# Designing a minibinder against sulfite reductase

The target is sulfite reductase from Rhodospirillales.

Target sequence, possibly a single domain of the protein: MKAITANRLRDGDVVFLGEGGRWVESFAEAALFARSDADAVLAAAKEKAEREQFGVDIYAFEVTEENGVPVPATMRERIRTAGPTVRTDLGKQAA

Starting binder sequence: QTQLERVIENLIRRYGVSSKEDYAFIDKLEKAHKKGEEVPLKSKREYALQDFFITVVMVKKALQ

Modelled complex:
Amino acid sequence: MKAITANRLRDGDVVFLGEGGRWVESFAEAALFARSDADAVLAAAKEKAEREQFGVDIYAFEVTEENGVPVPATMRERIRTAGPTVRTDLGKQAA
Amino acid sequence: QTQLERVIENLIRRYGVSSKEDYAFIDKLEKAHKKGEEVPLKSKREYALQDFFITVVMVKKALQ
Repeated sequence: MKAITANRLRDGDVVFLGEGGRWVESFAEAALFARSDADAVLAAAKEKAEREQFGVDIYAFEVTEENGVPVPATMRERIRTAGPTVRTDLGKQAA
Repeated sequence: QTQLERVIENLIRRYGVSSKEDYAFIDKLEKAHKKGEEVPLKSKREYALQDFFITVVMVKKALQ
């Protein structure tokens, strides 16, 4: 499974593509895509975001499962979904 | 203050970039980027600083 992320240009925050093409701040709300669908979804999101100047660094990443919960497969994306800082009093983990 | 400056200030705050060590690592990332080289990442903080750096590069490209 894959998810899609970006940095929003308005404020620089880490966001994820959610249902209905909305960008959400929590990975818990992110839409998950089968690998076969993810490339087309990513291409459309990139075109729209570039046209609208919504965000940058738009890419898909692998999602795996820990104890039945979707989690990013790689360290960079685990940090983006939790923080993106490692400080527990900042970023998404402070919410 | 420009839009670019505001976004970069927000990124500094959200990523918690603060210490001399943070900025030294970012400078290392910038120098490696200009050479087309990769910097080995050894800690969660170094992963966060790389993400910050990449994001700043992309924001500069979008807002120039």

All structures and outcomes here are computed rather than measured, with each effect judged by comparing predicted interfaces.

## 1. K44E

Q: Lys44, in helix 3 of the binder, rests against the target's Met75, Ile79 and Val86. What happens when K44E reverses its charge?

A: The modelled interface improves, and this variant becomes the template, the design on which further substitutions are made. Glu44 touches the target's Met75, Pro84 and Thr85, and hydrogen bonds to the Thr85 side chain and the backbone of Thr85 and Val86. A carboxylate can accept hydrogen bonds from this loop, as lysine cannot. That probably outweighs the hydrogen bonds lost by the binder's Tyr15 and Thr55.

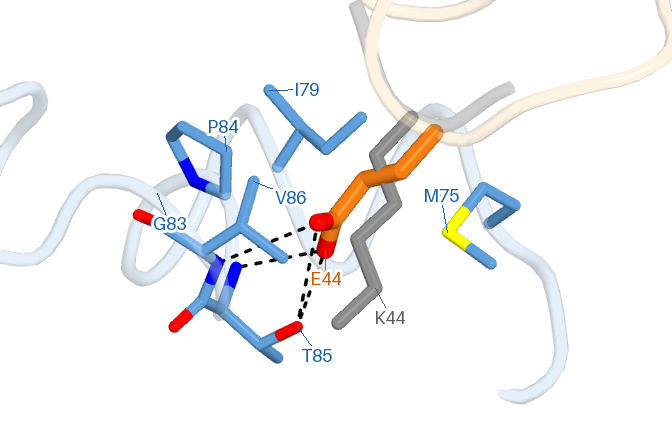
K44E, with the old side chain gray, the new one orange, and target residues including Met75, Thr85 and Val86 blue. These views use one predicted model apiece and draw its polar contacts as dashes; the discussion ignores those that don't recur across predictions.

## 2. Y47R and V59A

Q: In binder helix 3, Tyr47 lies against the target's Met75 and Arg76, while Val59 meets the target's Leu9. How do Y47R and V59A fare together?

A: The variant ranks far worse and is dropped. It cannot be placed reliably on the target, so its contacts are unknown. Arginine may be repelled by Arg76, and alanine may leave Leu9 less covered, but the effects cannot be separated.

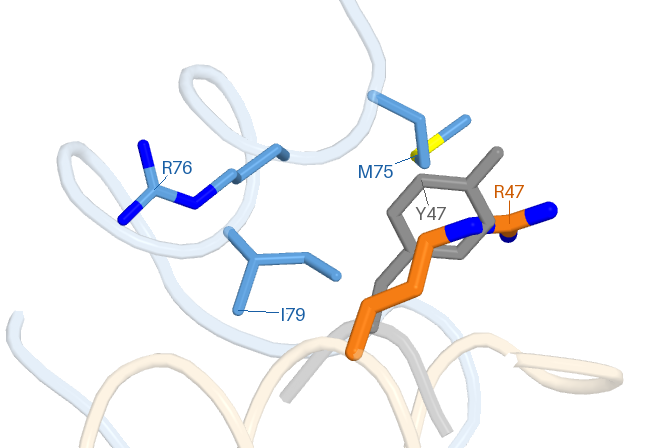
Y47R beside the target's Met75, Arg76 and Ile79.

## 3. M58F

Q: Met58, also in helix 3, contacts the target loop residues Val56 and Asp57. What does M58F do?

A: It is predicted to stabilize the complex and joins the template. Phe58 keeps the same partners, perhaps offering them a broader, more rigid surface. Elsewhere, the binder's Ile54 gains contact with target Arg76, and its Val59 loses contact with target Leu9.

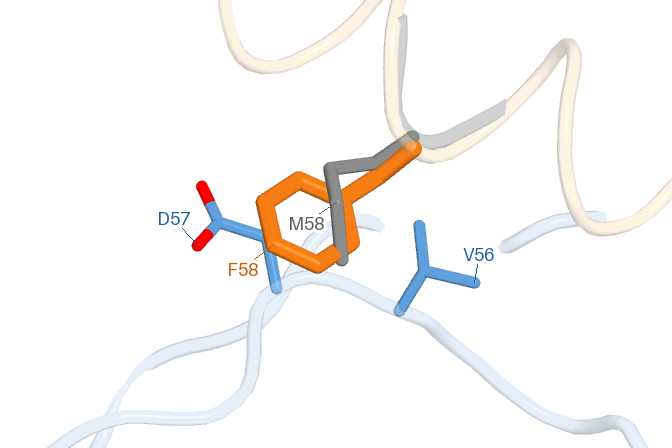
M58F with the target's Val56 and Asp57.

## 4. D51E and I54L

Q: The binder's Asp51 forms salt bridges with the target's Arg76 and Arg80, despite sitting near the like charge of target Asp57. Ile54, a helical turn away, touches Arg76. What follows from D51E and I54L?

A: The variant is expected to be a weaker binder, and the template stands. Glu51 keeps the salt bridges and escapes Asp57, but Leu54 only grazes Arg76. Binder Ala48 loses target Ile79, although helix 1 gains backbone hydrogen bonds. Either substitution could be loosening the fit of helix 3.

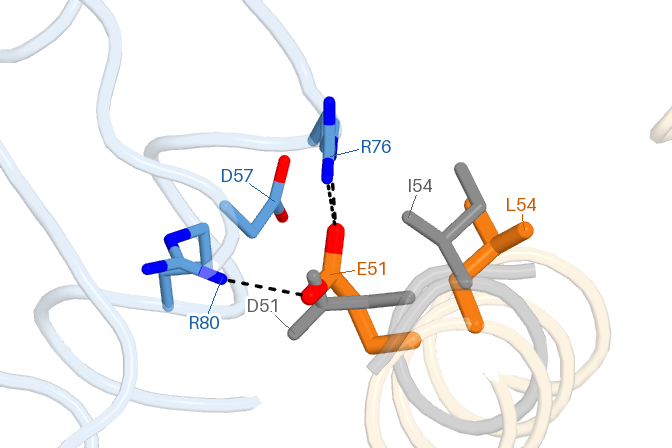
D51E and I54L near the target's Asp57, Arg76 and Arg80.

## 5. A48S

Q: Ala48 in binder helix 3 sits against Ile79 on a target helix. What is the effect of adding a hydroxyl through A48S?

A: The modelled interface deteriorates, so alanine stays. Ser48 makes little contact with Ile79, and binder Ile54 parts from target Arg76. A polar hydroxyl is probably a poor match for the hydrocarbon side chain of Ile79.

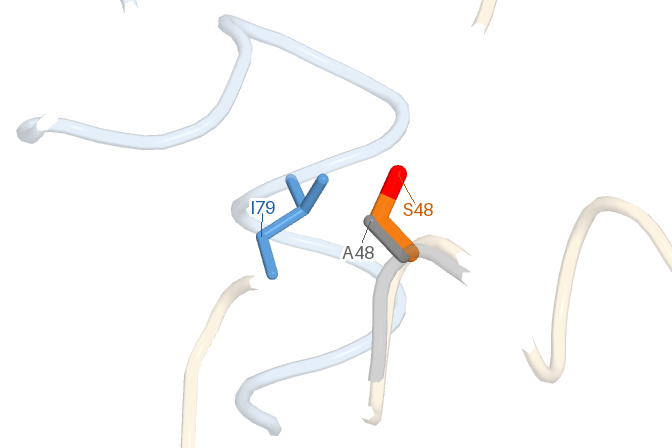
A48S next to the target's Ile79.

## 6. T55L

Q: Thr55 in binder helix 3 touches and hydrogen bonds to Asn7 on a target strand. How does T55L compare?

A: It is predicted to bind far worse and is discarded. No dependable arrangement of the complex emerges. Leucine is larger and has no hydroxyl, so it likely crowds this polar site while removing a partner for Asn7.

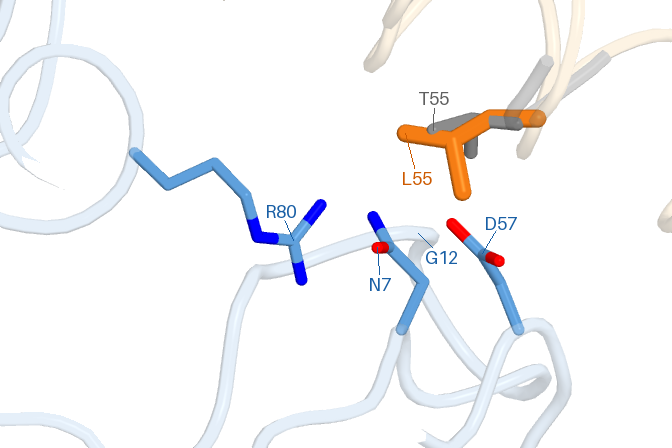
T55L among the target's Asn7, Gly12, Asp57 and Arg80.

## 7. R14K and F58N

Q: Arg14 in binder helix 1 forms a salt bridge with target Asp13, and Phe58 covers the target's Val56 and Asp57. Where do R14K and F58N leave the design?

A: It ranks worse, and neither substitution is kept. Lys14 preserves the salt bridge, whereas Asn58 reaches only Val56, and helix 3 loses packing against the target's Arg76 and Ile79. Removing the ring is the likelier cause, though this pair does not isolate it.

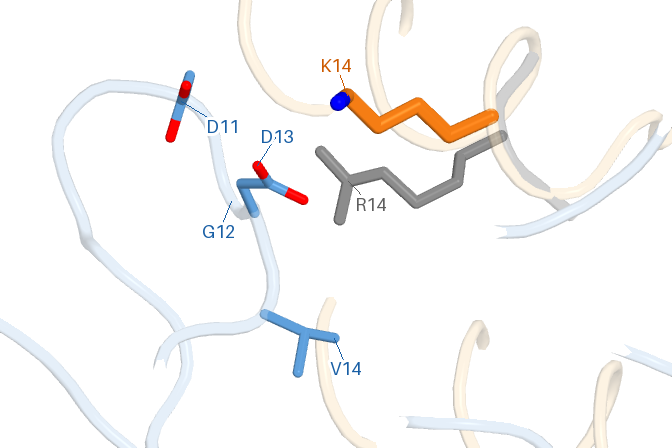
R14K alongside the target's Asp11, Gly12, Asp13 and Val14.

## 8. V7S

Q: Val7 in binder helix 1 leans on Asp11 in a target loop. What comes of V7S?

A: The variant is expected to be a much weaker binder, so valine remains. Its position on the target is too uncertain for contacts to be read. Although Asp11 is charged, the loop may need valine's branched shape more than a small polar partner.

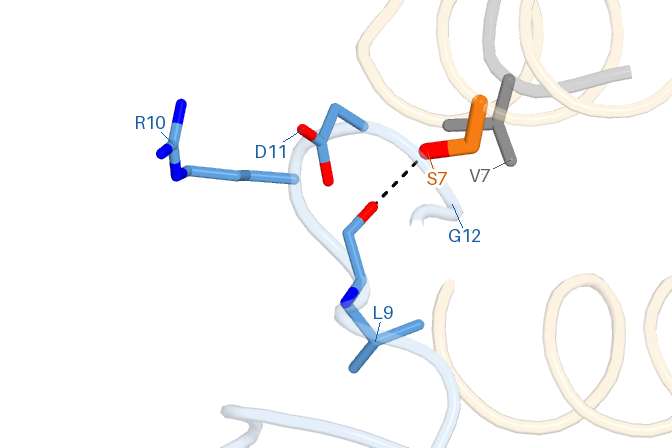
V7S by the target loop from Leu9 to Gly12.

## 9. I54L and F58K

Q: The binder's Ile54 meets target Arg76, and its Phe58 meets target Val56 and Asp57. What if I54L is combined with F58K?

A: The modelled interface deteriorates sharply, leaving the template unchanged. Lys58 keeps the ring's neighbours and adds a salt bridge to Asp57, but Leu54 hardly reaches Arg76, and binder Asp51 loses its packing there. The new charge pair apparently cannot repay the loss of the ring, the looser fit at Arg76, or both.

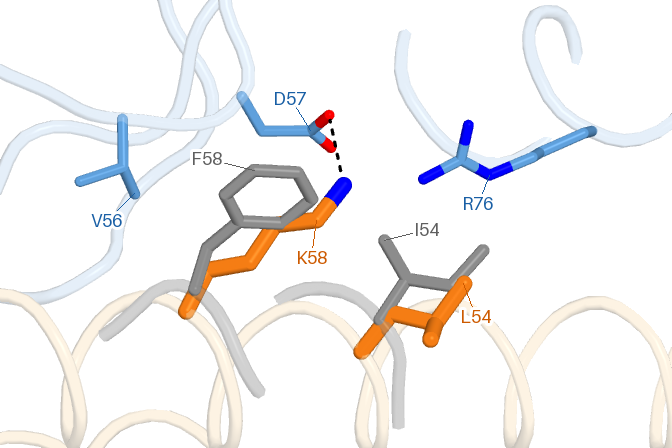
F58K and I54L with the target's Val56, Asp57 and Arg76.

## 10. V7I

Q: The binder's Val7 contacts target Asp11. What does an extra carbon, through V7I, change?

A: The variant is predicted to bind worse and is set aside. Ile7 still contacts Asp11, so the contacts do not explain the result. Taken with V7S, it suggests a preference for a nonpolar side chain of valine's size.

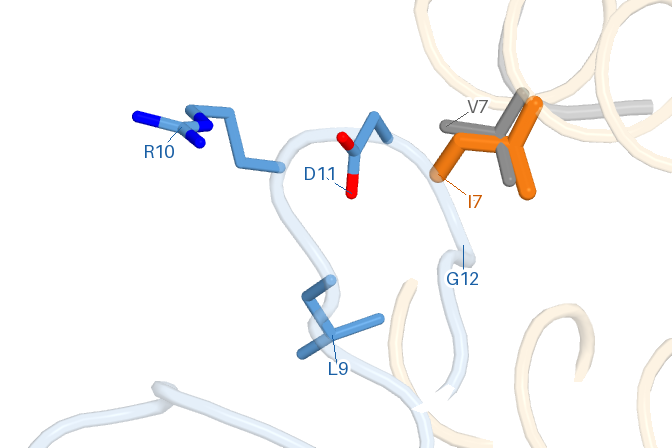
V7I facing the target's Leu9, Arg10, Asp11 and Gly12.

## 11. Y15F and F58L

Q: Tyr15 in binder helix 1 brushes the target's Val14 and Leu90, while Phe58 rests on the target's Val56 and Asp57. How do Y15F and F58L turn out?

A: The pair ranks far worse and is not retained. Phe15 only skims Leu90. Leu58 holds the same partners, but helix 3 loses packing on the target's Arg76 and Ile79. Those losses also accompany F58N, hinting that the ring helps seat the helix, though the missing tyrosine hydroxyl may matter too.

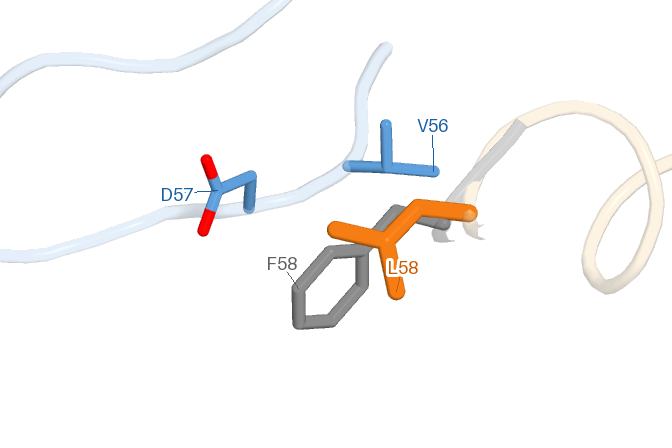
F58L beside the target's Val56 and Asp57.

## 12. N10V

Q: Asn10 in binder helix 1 makes only glancing contact with target Asp11. What does N10V bring?

A: It is predicted to destabilize the complex greatly, and asparagine stays. The variant has no trustworthy placement, and the faint original contact does little to explain so large an effect. Valine's lack of a polar group, or its lower helix propensity, may contribute.

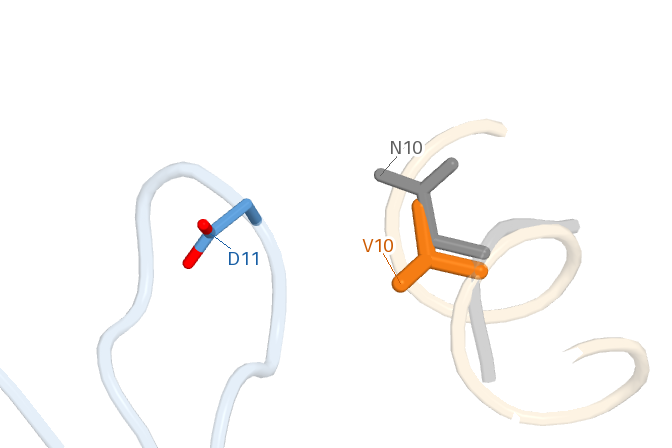
N10V near the target's Asp11.

## 13. Q50Y

Q: Gln50 in binder helix 3 scarcely reaches target Arg76. How does the design respond to Q50Y?

A: It is expected to be a stronger binder, and Tyr50 enters the template. The tyrosine lies against Arg76, while binder Ile54 gives up its contact there. Aromatic rings can stack with arginine's flat, positively charged end, which may account for the gain.

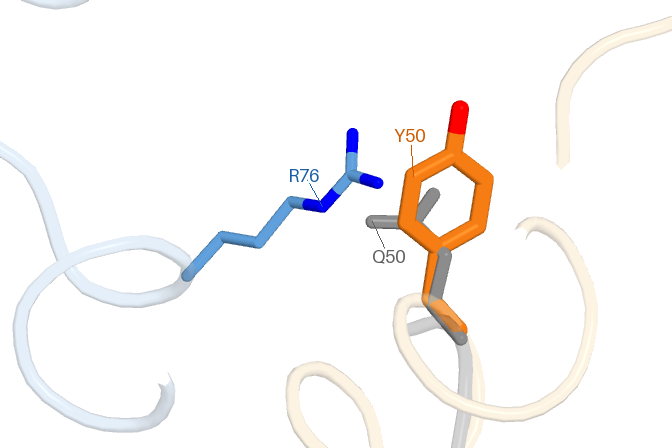
Q50Y next to the target's Arg76.

## 14. E44Q

Q: The binder's Glu44 now touches the target's Met75, Ile79, Pro84 and Thr85, with hydrogen bonds to Thr85 and Val86. What happens when E44Q removes its charge?

A: The variant ranks worse, so glutamate is retained. Gln44 still bonds to Thr85 but loses the Val86 backbone bond and the packing on Ile79 and Thr85. An amide probably serves this loop less well because it replaces an accepting oxygen with a donor group.

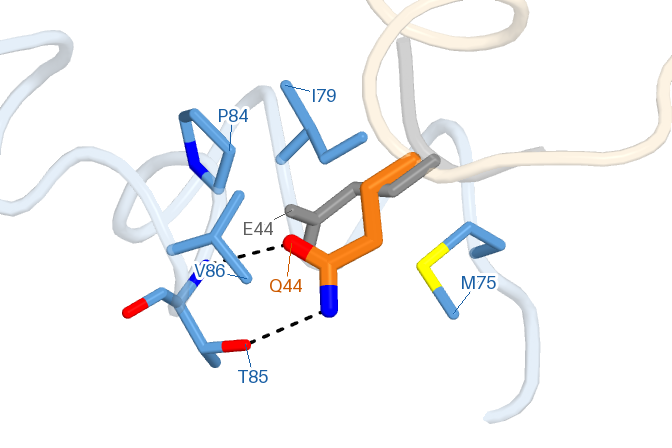
E44Q among the target's Met75, Ile79, Pro84, Thr85 and Val86.

## 15. L63R

Q: Leu63, near the end of binder helix 3, nestles against Leu9 in a target loop. What is the result of L63R?

A: The modelled interface deteriorates greatly, and leucine keeps its place. Arg63 hydrogen bonds to the backbone of Leu9 but no longer packs against it. That bond seems a poor exchange for hydrophobic contact between leucines.

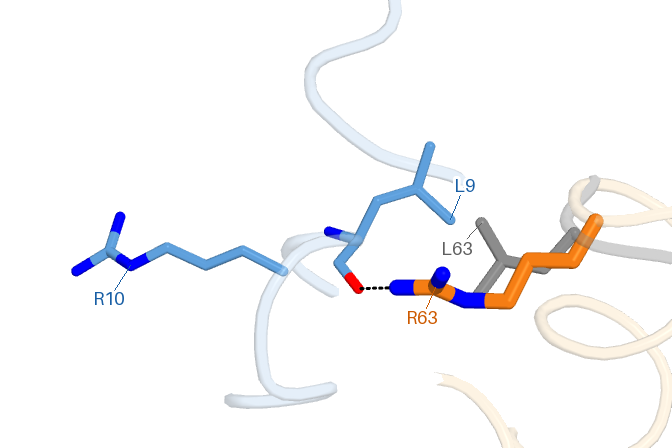
L63R with the target's Leu9 and Arg10.

## 16. A62M

Q: The binder's neighbouring Ala62 also touches target Leu9. How does the longer side chain of A62M fare?

A: The variant is predicted to bind worse and is not carried forward. Met62 keeps Leu9 and also reaches target Val56, so lost contact is not the explanation. Fitting a long, flexible side chain here may cost more than it returns.

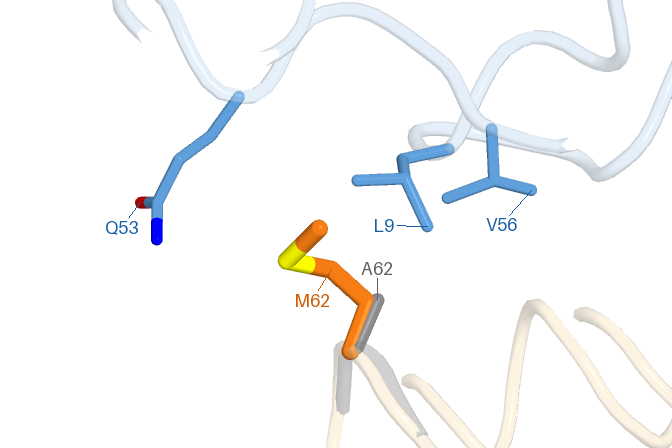
A62M near the target's Leu9, Gln53 and Val56.

## 17. Q3L and R14A

Q: In binder helix 1, Gln3 lightly touches the target's Leu9 and Arg10, and Arg14 now forms salt bridges with the target's Asp11 and Asp13. What do Q3L and R14A do together?

A: The variant ranks better and becomes the template. Leu3 remains at the edge of Leu9 and Arg10, while Ala14 loses the salt bridges and just grazes the target's Leu90 and Gly91. These contacts do not account for the gain, and neither substitution can take the credit alone. The salt bridges may simply contribute little.

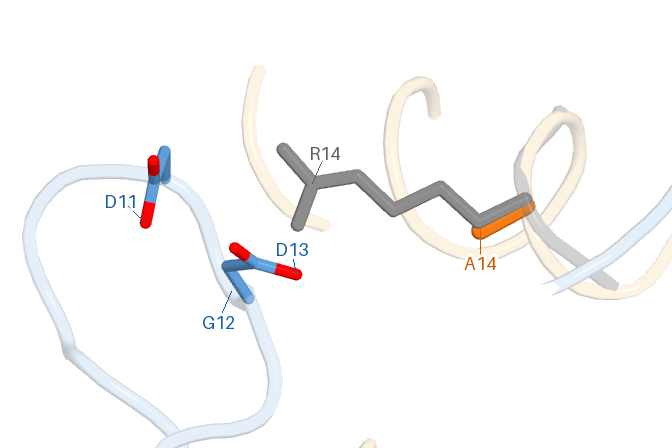
R14A by the target's Asp11, Gly12 and Asp13.

## 18. E44Y

Q: The binder's Glu44 hydrogen bonds to the target's Thr85 and Val86 and contacts its Met75, Ile79 and Pro84. What follows when E44Y puts a ring there?

A: The substitution is predicted to destabilize the complex substantially and is dropped. Tyr44 touches Met75, Ile79 and Thr85 and bonds to the backbone of target Gly83, but the original hydrogen bonds vanish. As with lysine and glutamine, the likely shortcoming is that it cannot engage the loop as a carboxylate does.

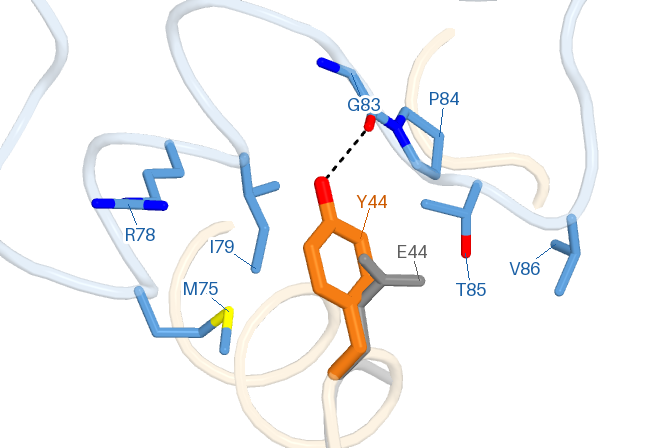
E44Y with target residues including Met75, Ile79, Gly83 and Thr85.

## What the target asks of a binder

The best design is variant 17, which carries Q3L, R14A, K44E, Q50Y and M58F. It ranks far better than the starting binder, and its interface is predicted with confidence.

Final sequence: QTLLERVIENLIRAYGVSSKEDYAFIDKLEKAHKKGEEVPLKSEREYALYDFFITVVFVKKALQ

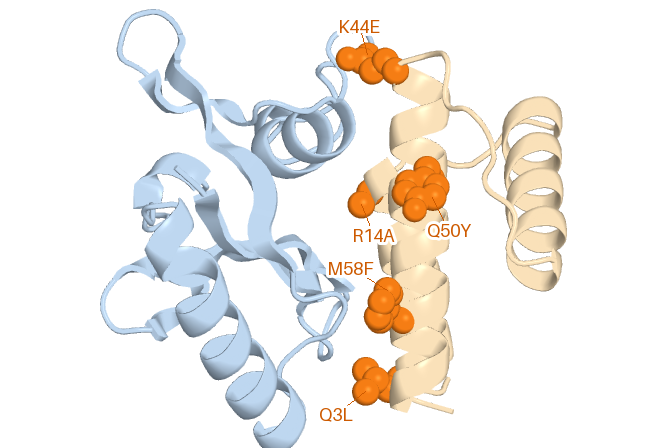
The final complex, with the target pale blue, the binder pale orange, and side chains that differ from the start as orange spheres.

Binder helix 3 carries most of the modelled interface. The predictions favor a carboxylate at position 44 for the target's Thr85 and Val86, tyrosine at 50 against target Arg76, and phenylalanine at 58 over target Val56 and Asp57. They also favor keeping alanine at 48 beside target Ile79, threonine at 55 to bond with target Asn7, and alanine at 62 with leucine at 63 around target Leu9. The binder's Tyr47 and Asp51 engage the target helix bearing Met75, Arg76 and Arg80, though each is tested only in a paired substitution.

In helix 1, the predictions favor Val7 and Asn10 against target Asp11, whose backbone hydrogen bonds with Asn10 in the final model. The salt bridges of binder Arg14 appear dispensable, at least alongside Q3L.

The predictions disfavor polar replacements at binder positions 7, 48 and 63, and extra bulk at 7, 55 and 62. On this surface, a new salt bridge or hydrogen bond is not expected to help when existing packing is lost along with it.